# Substitutions in a minibinder against HicB

The target is the pilus assembly protein HicB from Prevotella bivia.

Target sequence: MKKIVAIIEKGQDGGYAIYAADETIPVVADGLSEEETRQAFSNNLHEQALYIKEKTGMLPKWYDKKMEVEYRYDMSAFFLSFPFINATELARALGLNPSLLRKYKNGLAKASEKQKNMIQEEFDKIVNRLTLVKF

Starting binder sequence: EIEIPFGKVVSIKIYGRFVVIEFEPFKKKDEASESLIEFEIFLKKKKIKYNIMRVKTSDGGYTYFIIIPRKDFIKIIERR

Here is the predicted structure of the unmutated complex.
């Protein structure tokens, strides 16, 4: 397995929480900054693999010493990391209900995979426009 | 009747699809193992699959976590 997908969420304490998207990978981390939490999650993956080897005699199949982590944001963590972005205005730019995106921001609802794909498509259009801006 | 263990559980948190139960950090494996073992016995009686995550603390000790799929944890708290 070449990549492990990890989800970054806003945790219950207002910091960051990271967990593996694959249910069979029992690794989590939390922290106050995104960078520190990403590092903790990566370290915990390696430590968990070694712990599993200690207990079972074999490394887990999801572990490769050269494995990479692909981090994906939940909307709550996105706004935590980009606090200058207004959720209501972003929702309008994406073509989303502002009330719904505010719920995603506050962890009161989770976007479906279909909705995340739609958000990604519209978000990419905004990013492309921003790269063309000159001052 | 099914007993819900209590003991030295520091926190119970939800990380997306996981419920994560934190036990007190101990330098001595036996103390952490006792509380962890009680929770493991409870989960095994309920036939709930779980994993243990171990994190090394800065002082050379360990913190143990039990990780349960959220869908399966709901079965623990539902009673009739």
């Amino acid at each position: 397995m070449k990549k492990i997908v990890a989800i970054i969420e806003k945790g219950q304490d207002g910091g960051y929480a990271i967990y593996a998207a694959d249910e069979t990978i029992p690794v989590v981390a939390d922290g106050l900054s995104e960078e520190e939490t990403r590092q903790a999650f990566s370290n915990n993956l390696h430590e968990q693999a070694l712990y599993i080897k200690e207990k079972t005699g074999m490394l887990p199949k999801w572990y490769d010493k050269k494995m990479e982590v692909e981090y994906r944001y939940d909307m709550s963590a996105f706004f935590l990391s980009f606090p200058f972005i207004n959720a209501t205005e972003l929702a309008r730019a994406l073509g989303l209900n502002p009330s719904l995106l505010r719920k995603y921001k506050n962890g009161l609802a989770k976007a479906s995979e279909k909705q995340k794909n739609m958000i990604q498509e519209e978000f990419d259009k905004i990013v492309n426009r921003l790269t063309l801006v000159k001052f | 009747e099914i007993e819900i263990p209590f003991g030295k559980v520091v926190s119970i948190k939800i990380y997306g699809r996981f419920v994560v139960i934190e036990f007190e950090p101990f330098k001595k494996k036996d103390e952490a193992s006792e509380s962890l073992i009680e929770f493991e016995i409870f989960l095994k009686k309920k036939k709930i699959k779980y994993n243990i995550m171990r994190v090394k603390t800065s002082d050379g000790g360990y913190t143990y976590f039990i990780i349960i799929p959220r869908k399966d944890f709901i079965k623990i708290i539902e009673r009739r």

All structures and binding effects described here are predicted by computation, not measured.

## Ile52 to Leu and Arg54 to Val

Both positions lie on the binder's fourth strand. Ile52 makes a backbone hydrogen bond to target Gln48 and touches target Tyr51, while Arg54 rests on the same tyrosine and forms a salt bridge with target Glu54.

The variant ranks far lower than the starting design, which is kept. Both new residues bond to Gln48 through their backbones, but only Val54 touches Tyr51, and the salt bridge is gone. The lost charge pair is a plausible cause, though the two substitutions cannot be separated.

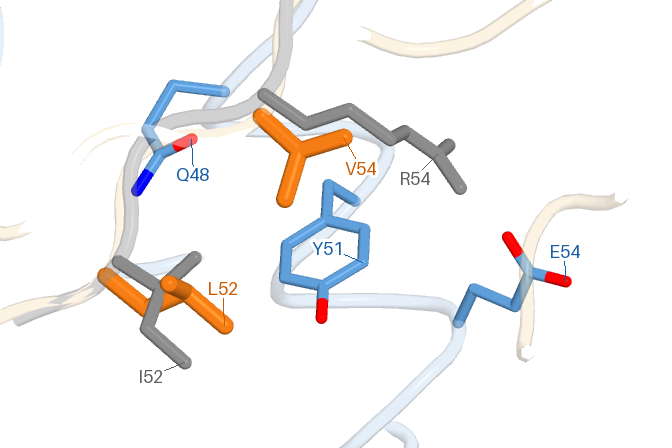
Ile52 to Leu and Arg54 to Val near target Gln48, Tyr51 and Glu54, with old side chains gray, new ones orange and target residues blue. These views use one predicted model apiece and draw its polar contacts as dashes; the text goes by what most predictions agree on, which may be fewer bonds.

## Tyr15 to Ile

Tyr15, on the binder's second strand, lies against target Ala17, Tyr19 and Val28 and hydrogen-bonds to target Asp30.

The predicted effect is positive, and this becomes the best design so far. Ile15 touches all four residues, without the hydrogen bond. In the adjoining binder loop, Gly16 gains a backbone hydrogen bond to target Glu9, and Arg17 reaches target Tyr19 and the backbone of target Ala20. A compact, branched side chain may fit this largely nonpolar patch better and let the loop settle closer.

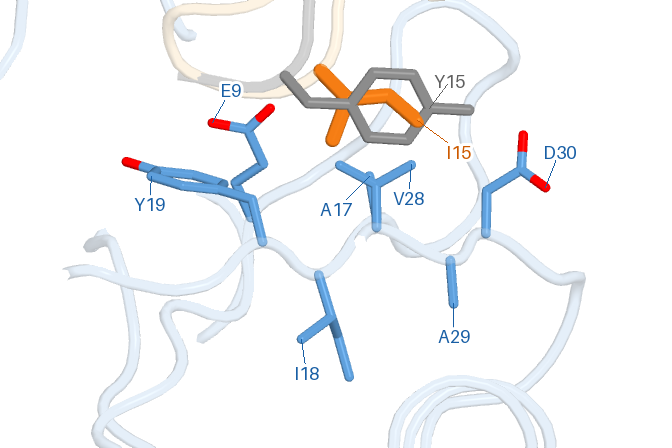
Tyr15 to Ile among target Ala17, Tyr19, Val28 and Asp30.

## Arg54 to His

In the best design so far, binder Arg54 forms salt bridges with target Glu47 and Glu54, lies on target Tyr51 and bonds through its backbone to target Gln48.

Histidine ranks far lower and is dropped. It keeps only the Tyr51 contact, and binder Gly16, Arg17 and Val55 also lose contacts. Being shorter and mostly uncharged, histidine probably cannot replace arginine between the glutamates.

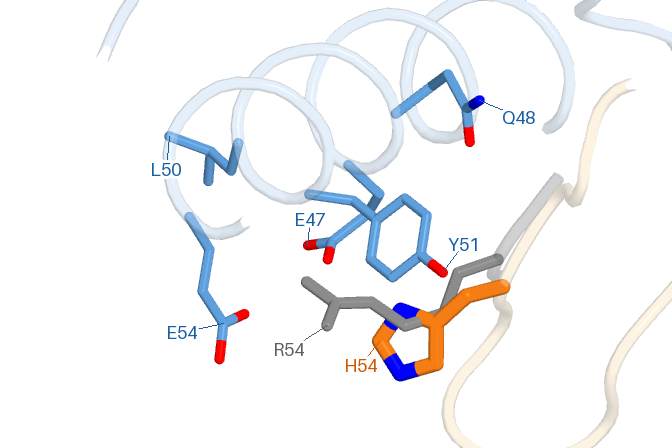
Arg54 to His beside target Glu47, Tyr51 and Glu54.

## Arg54 to Leu

The same binder arginine, with its two salt bridges, now gives way to a purely hydrophobic side chain.

The predicted effect is strongly negative, so arginine stays. Leu54 touches only target Tyr51, while binder Arg17 and Val55 lose target Tyr19 and Asn44, respectively. Covering the aromatic ring is apparently not enough on this acidic helix.

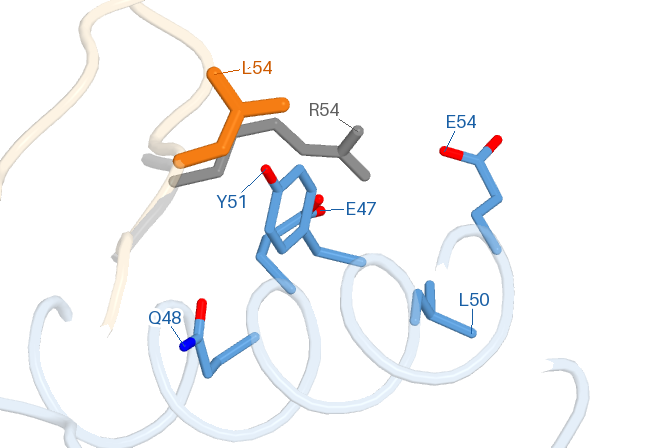
Arg54 to Leu beside target Glu47, Tyr51 and Glu54.

## Asn51 to Glu

Binder Asn51, on the fourth strand, sits against target Pro26. Glutamate adds length and a negative charge.

The ranking hardly moves, and the substitution is not kept. Glu51 makes the same contact, and its charge finds no partner on the target, which may explain the indifference.

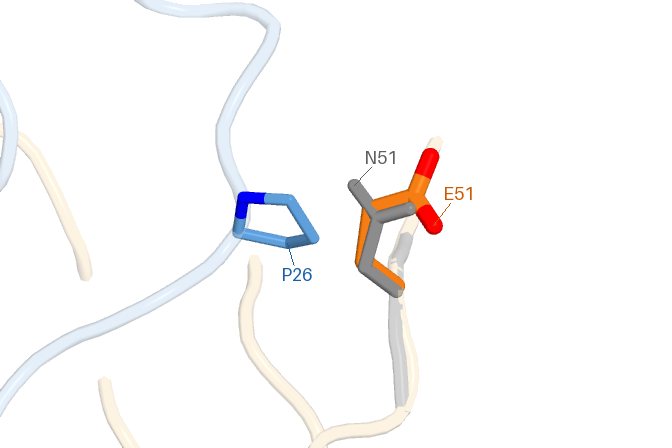
Asn51 to Glu next to target Pro26.

## Tyr64 to Phe

Tyr64, on the binder's fifth strand, touches target Tyr51. Phenylalanine removes just its hydroxyl group.

The predicted effect is neutral, and tyrosine remains. Phe64 still meets Tyr51, suggesting that the ring supplies this contact. A salt bridge from binder Lys29 to target Glu54 disappears at no evident cost.

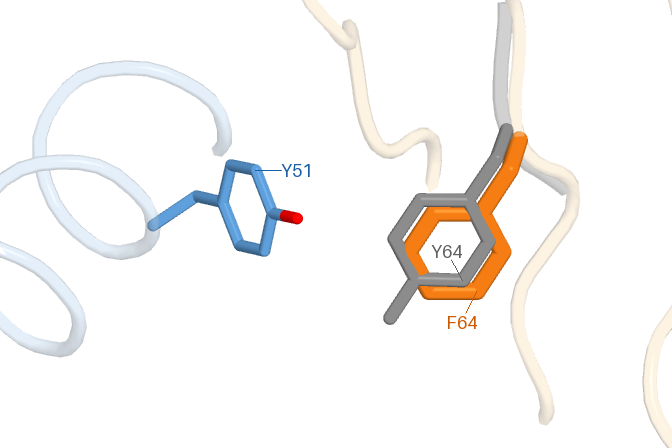
Tyr64 to Phe against target Tyr51.

## Arg54 to Pro

Proline at binder position 54 removes both the charge facing target Glu47 and Glu54 and the backbone amide hydrogen, at a residue whose backbone bonds to target Gln48.

This variant ranks lower and is set aside. Pro54 retains only the contact with target Tyr51. Binder Met53 takes over target Asn44 from Val55, and binder Arg17 and Lys29 lose contacts. The missing polar interactions again seem responsible, but the contacts do not explain why proline costs less than histidine or leucine.

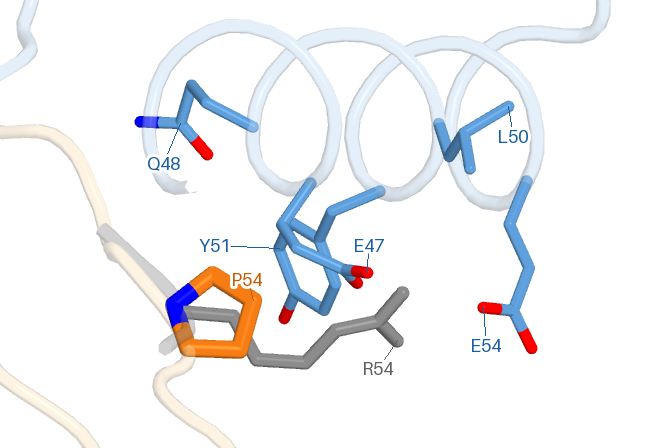
Arg54 to Pro near target Glu47, Gln48, Tyr51 and Glu54.

## Arg17 to Lys and Asn51 to Asp

Binder Arg17 touches target Tyr19 and Glu23 and hydrogen-bonds to the target backbone at Ala20 and Ala21. Binder Asn51 contacts target Pro26.

The pair ranks level with the best design so far and is not adopted. Lys17 gives up Tyr19 and the hydrogen bonds but forms a salt bridge with Glu23, while Asp51 stays on Pro26. One polar interaction may be compensating for others.

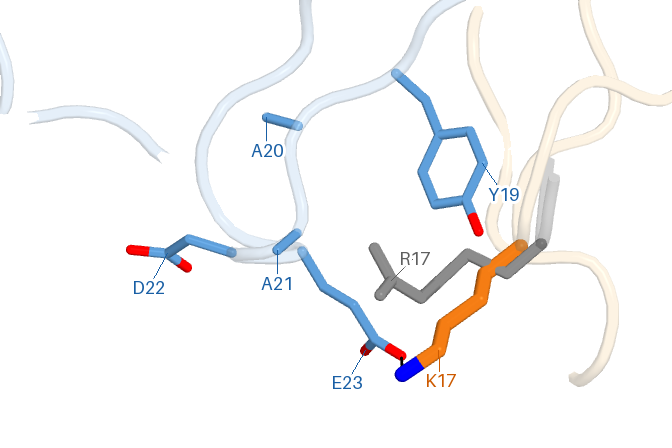
Arg17 to Lys along target Tyr19 through Glu23.

## Phe18 to Trp and Ile67 to Leu

Phe18, on the binder's third strand, leans on target Glu23. Ile67, on its fifth strand, touches target Pro26.

Together the substitutions rank higher, and both join Ile15 in the best design so far. Trp18 lies on target Pro26 and Val28 instead of Glu23, and Leu67 keeps the proline contact. These nonpolar residues are likely better partners for an aromatic ring than a glutamate is, although neither substitution can be credited alone.

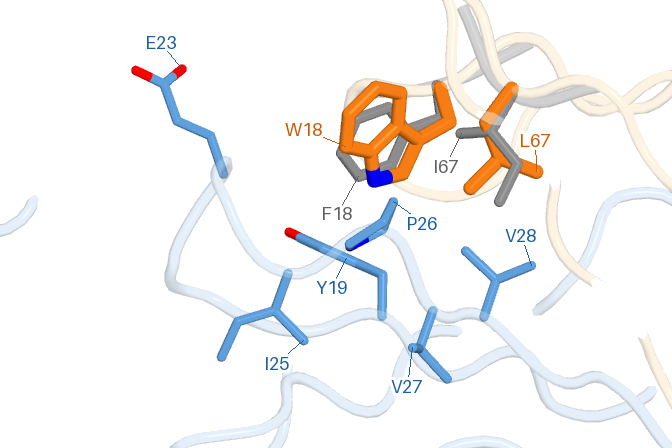
Phe18 to Trp and Ile67 to Leu around target Glu23, Pro26 and Val28.

## Lys29 to Pro and Tyr64 to Phe

Lys29, in a binder loop, forms a salt bridge with target Glu54, and binder Tyr64 rests on target Tyr51.

There is essentially no predicted effect, and neither is retained. Pro29 has no lasting contact with the target, while Phe64 stays on Tyr51 and binder Val55 leaves target Asn44. The lysine's salt bridge looks dispensable, perhaps because binder Arg54 already pairs with that glutamate.

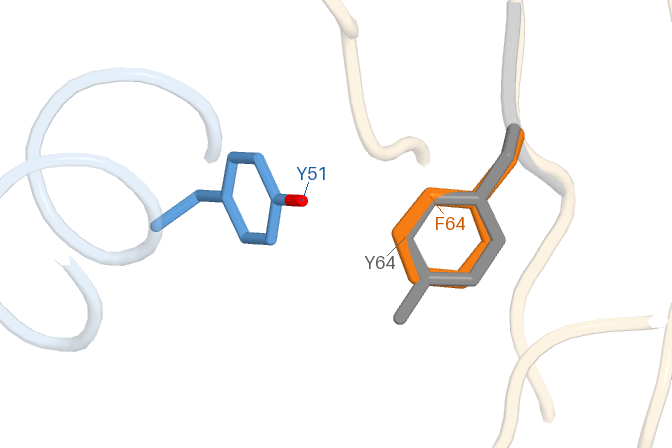
Tyr64 to Phe beside target Tyr51.

## Glu24 to Pro and Val55 to Ile

Binder Glu24 is a loop residue with no stable target contact. Val55, on the binder's fourth strand, touches target Asn44.

The variant ranks about the same and is left behind. Pro24 stays off the target, and Ile55 still meets Asn44. Target Glu47 gains a backbone hydrogen bond from binder Lys56 but loses its salt bridge to binder Arg54, and binder Trp18 slips off target Pro26. These shifts may offset one another.

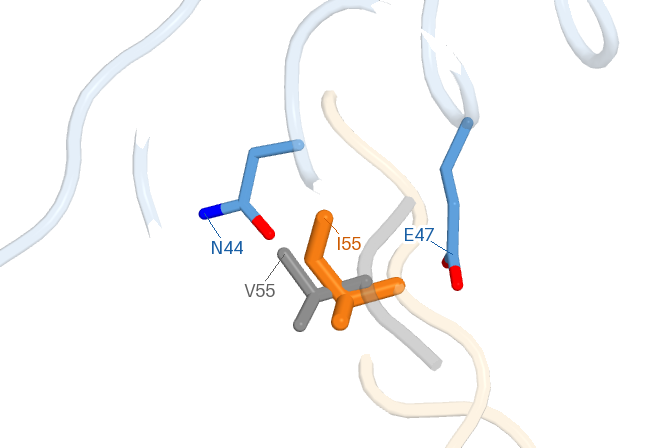
Val55 to Ile near target Asn44 and Glu47.

## Lys44 to Glu and Tyr64 to Phe

This variant reverses the charge of Lys44, which sits in the binder's helix without a steady target partner, and trims the hydroxyl from binder Tyr64, next to target Tyr51.

The ranking holds steady, so the best design so far stands. Glu44 does not engage the target and Phe64 preserves the ring contact, consistent with a largely unaltered interface.

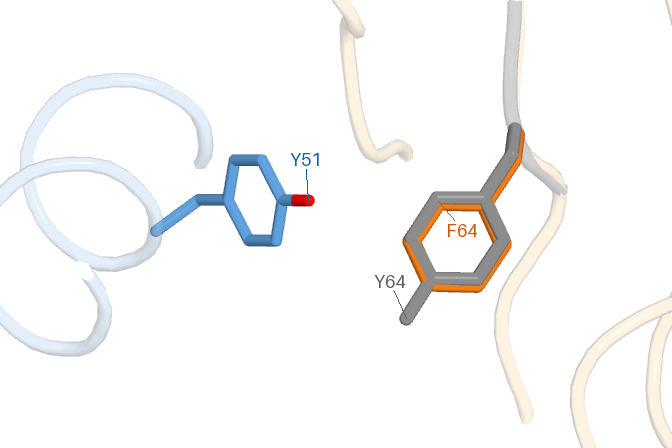
Tyr64 to Phe facing target Tyr51.

## Arg17 to Phe and Leu67 to Arg

Binder Arg17 bonds to the backbone of target Ala20 and Ala21 and touches target Glu23. Binder Leu67 sits on target Pro26.

A large negative effect is predicted, and the pair is discarded. Phe17 touches target Tyr19 and Glu23 without the hydrogen bonds, while Arg67 contacts Pro26 and bonds to its backbone. Farther away, binder Arg54 loses its bond to target Gln48, and the binder's own Asp30 comes close to the like-charged target Glu54. A long, charged residue at a nonpolar contact may displace the binder, though Phe17 could also contribute.

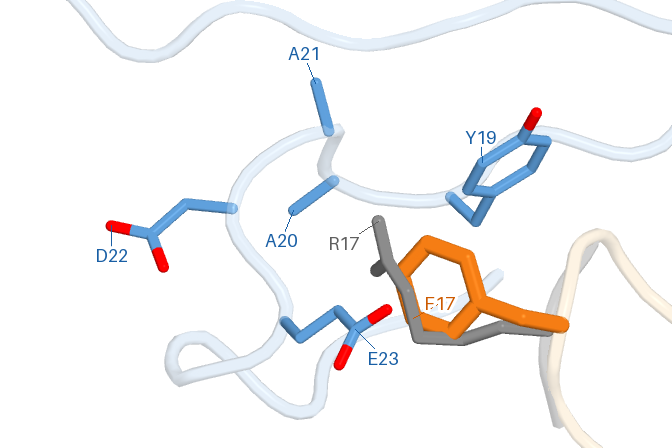
Arg17 to Phe along target Tyr19 through Glu23.

## Lys13 to Gly and Leu67 to Tyr

Lys13, on the binder's second strand, forms a salt bridge with target Asp30. Binder Leu67 contacts target Pro26.

This combination ranks far lower and is not kept. Gly13 loses the salt bridge, while Tyr67 remains on Pro26. Binder Val20 loses target Val28, binder Arg54 loses its links to target Glu47 and Gln48, and binder Asp30 approaches target Glu54. The missing charge, glycine's flexibility within a strand and tyrosine's bulk are all possible causes.

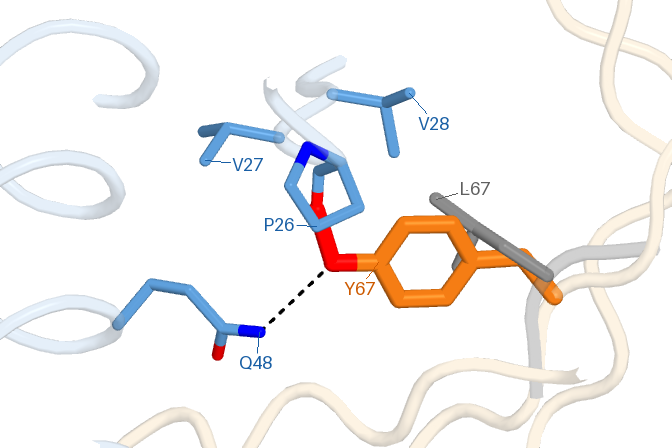
Leu67 to Tyr near target Pro26, Val27, Val28 and Gln48.

## Tyr64 to Phe, with Trp18 and Leu67 in place

Binder Tyr64, still against target Tyr51, is changed on its own in the best design so far.

No appreciable effect is predicted, and tyrosine is kept. Phe64 makes the same contact, so the hydroxyl again appears to add little.

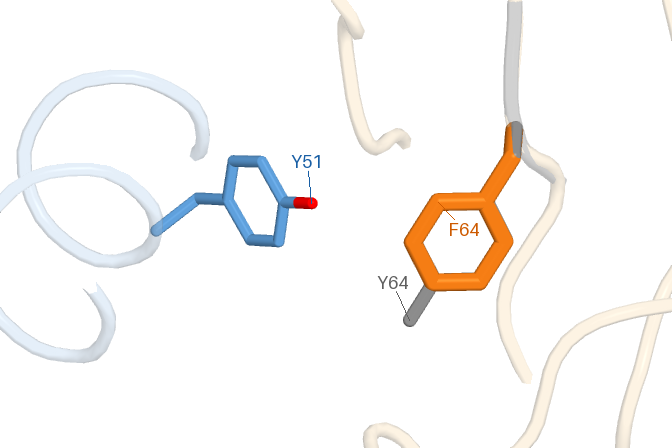
Tyr64 to Phe next to target Tyr51.

## Lys49 to Pro

Lys49 lies in a binder loop and has no persistent contact with the target.

Proline ranks about equally and is not carried forward. It makes no steady contact either, and any stiffening of the loop seems to matter little to the interface.

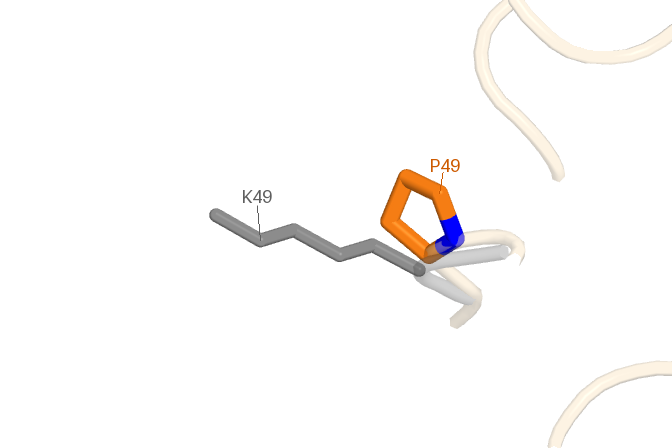
Lys49 to Pro, with no target residue close enough to be drawn.

## Arg17 to Gly and Ile52 to Val

Glycine removes the binder side chain that reaches target Ala20, Ala21 and Glu23. Valine shortens binder Ile52, which touches target Tyr51 and bonds through its backbone to target Gln48.

The predicted effect is negligible, and neither is adopted. Val52 preserves both interactions, whereas Gly17 has no stable contact. Unless valine masks a loss, the arginine's hydrogen bonds are worth little, possibly because water serves those target groups about as well.

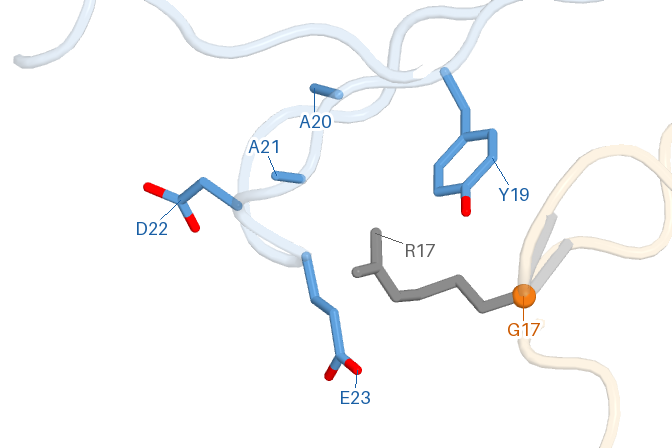
Arg17 to Gly along target Tyr19 through Glu23.

## Lys56 to Gln and Leu67 to Tyr

Lys56, on the binder's fourth strand, only grazes target Glu47. Binder Leu67 rests on target Pro26.

The variant ranks much lower and is rejected. Gln56 has no steady contact, while Tyr67 spreads over target Pro26, Val27 and Val28. Meanwhile binder Val20 loses Val28, binder Met53 loses Val27 while gaining target Asn44, and binder Gly16 loses its bond to target Glu9. The large ring may gain its contacts by crowding out its neighbors, although the lost lysine could share the blame.

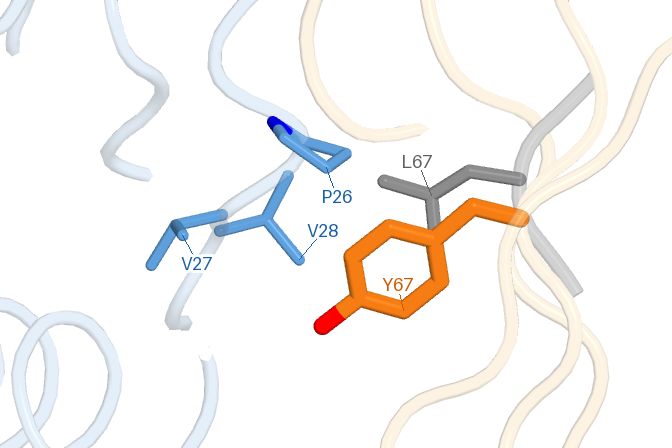
Leu67 to Tyr over target Pro26, Val27 and Val28.

## Ile14 to Phe and Met53 to Leu

Ile14, on the binder's second strand, makes a backbone hydrogen bond to target Gln12. Met53, on its fourth strand, touches target Val27, Val28 and Gln48.

The ranking is practically unchanged, and the pair is not kept. Phe14 holds the hydrogen bond and also rests against Gln12. Leu53 keeps Val27 and Gln48 but cedes Val28 to binder Leu67, so the nonpolar patch probably stays about as well covered.

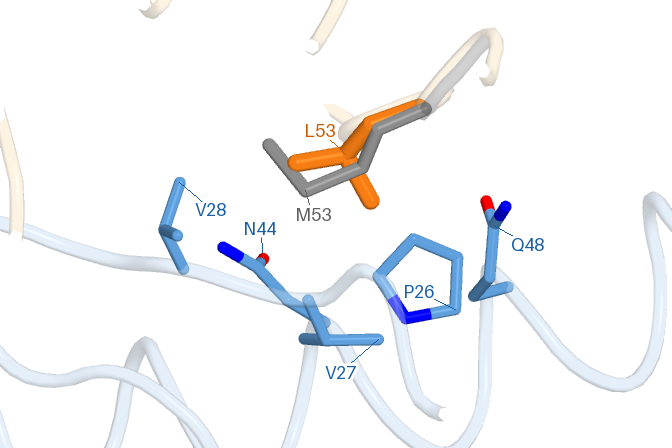
Met53 to Leu near target Val27, Val28 and Gln48.

## The final design and what HicB wants from a binder

The best design overall carries Tyr15 to Ile, Phe18 to Trp and Ile67 to Leu. It ranks far higher than the starting design, and its interface is predicted with confidence.

Final binder sequence: EIEIPFGKVVSIKIIGRWVVIEFEPFKKKDEASESLIEFEIFLKKKKIKYNIMRVKTSDGGYTYFILIPRKDFIKIIERR

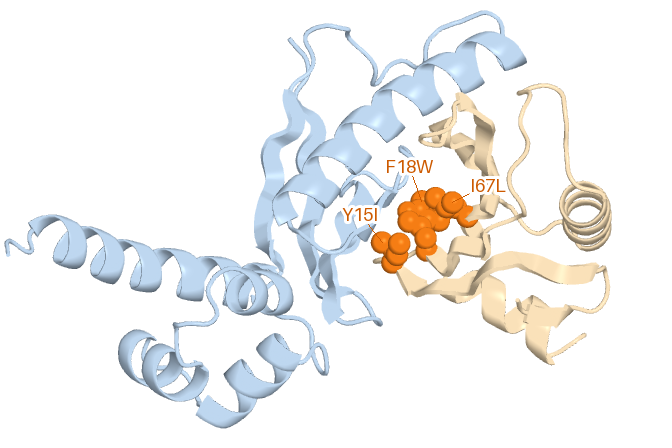
The final complex, with the target pale blue, the binder pale orange and the side chains that differ from the start as orange spheres.

The predictions favor well-fitted hydrophobic side chains over target Ala17, Tyr19 and Pro26 through Val28. On the binder, that means isoleucine rather than tyrosine at position 15 and Trp18 together with Leu67, supported by Val20 and methionine or leucine at position 53. Arginine and tyrosine at position 67 look best avoided: every variant carrying one ranks far lower, though each also has a second substitution.

Against the target helix bearing Glu47, Gln48, Tyr51 and Glu54, the predictions favor arginine at binder position 54, which combines positive charge, reach and contact with the tyrosine ring. Every variant that replaces it ranks lower. Binder Lys13, opposite target Asp30, is also prudent to keep, on weaker evidence, as are the backbone hydrogen bonds at binder positions 14, 16 and 52.

The predictions are more permissive elsewhere. Binder position 64 accepts tyrosine or phenylalanine, position 17 tolerates lysine or glycine in the pairs tried, and position 51 takes an acidic residue. The substitutions tried at positions 24, 29, 44, 49 and 55 leave predicted binding about where it was.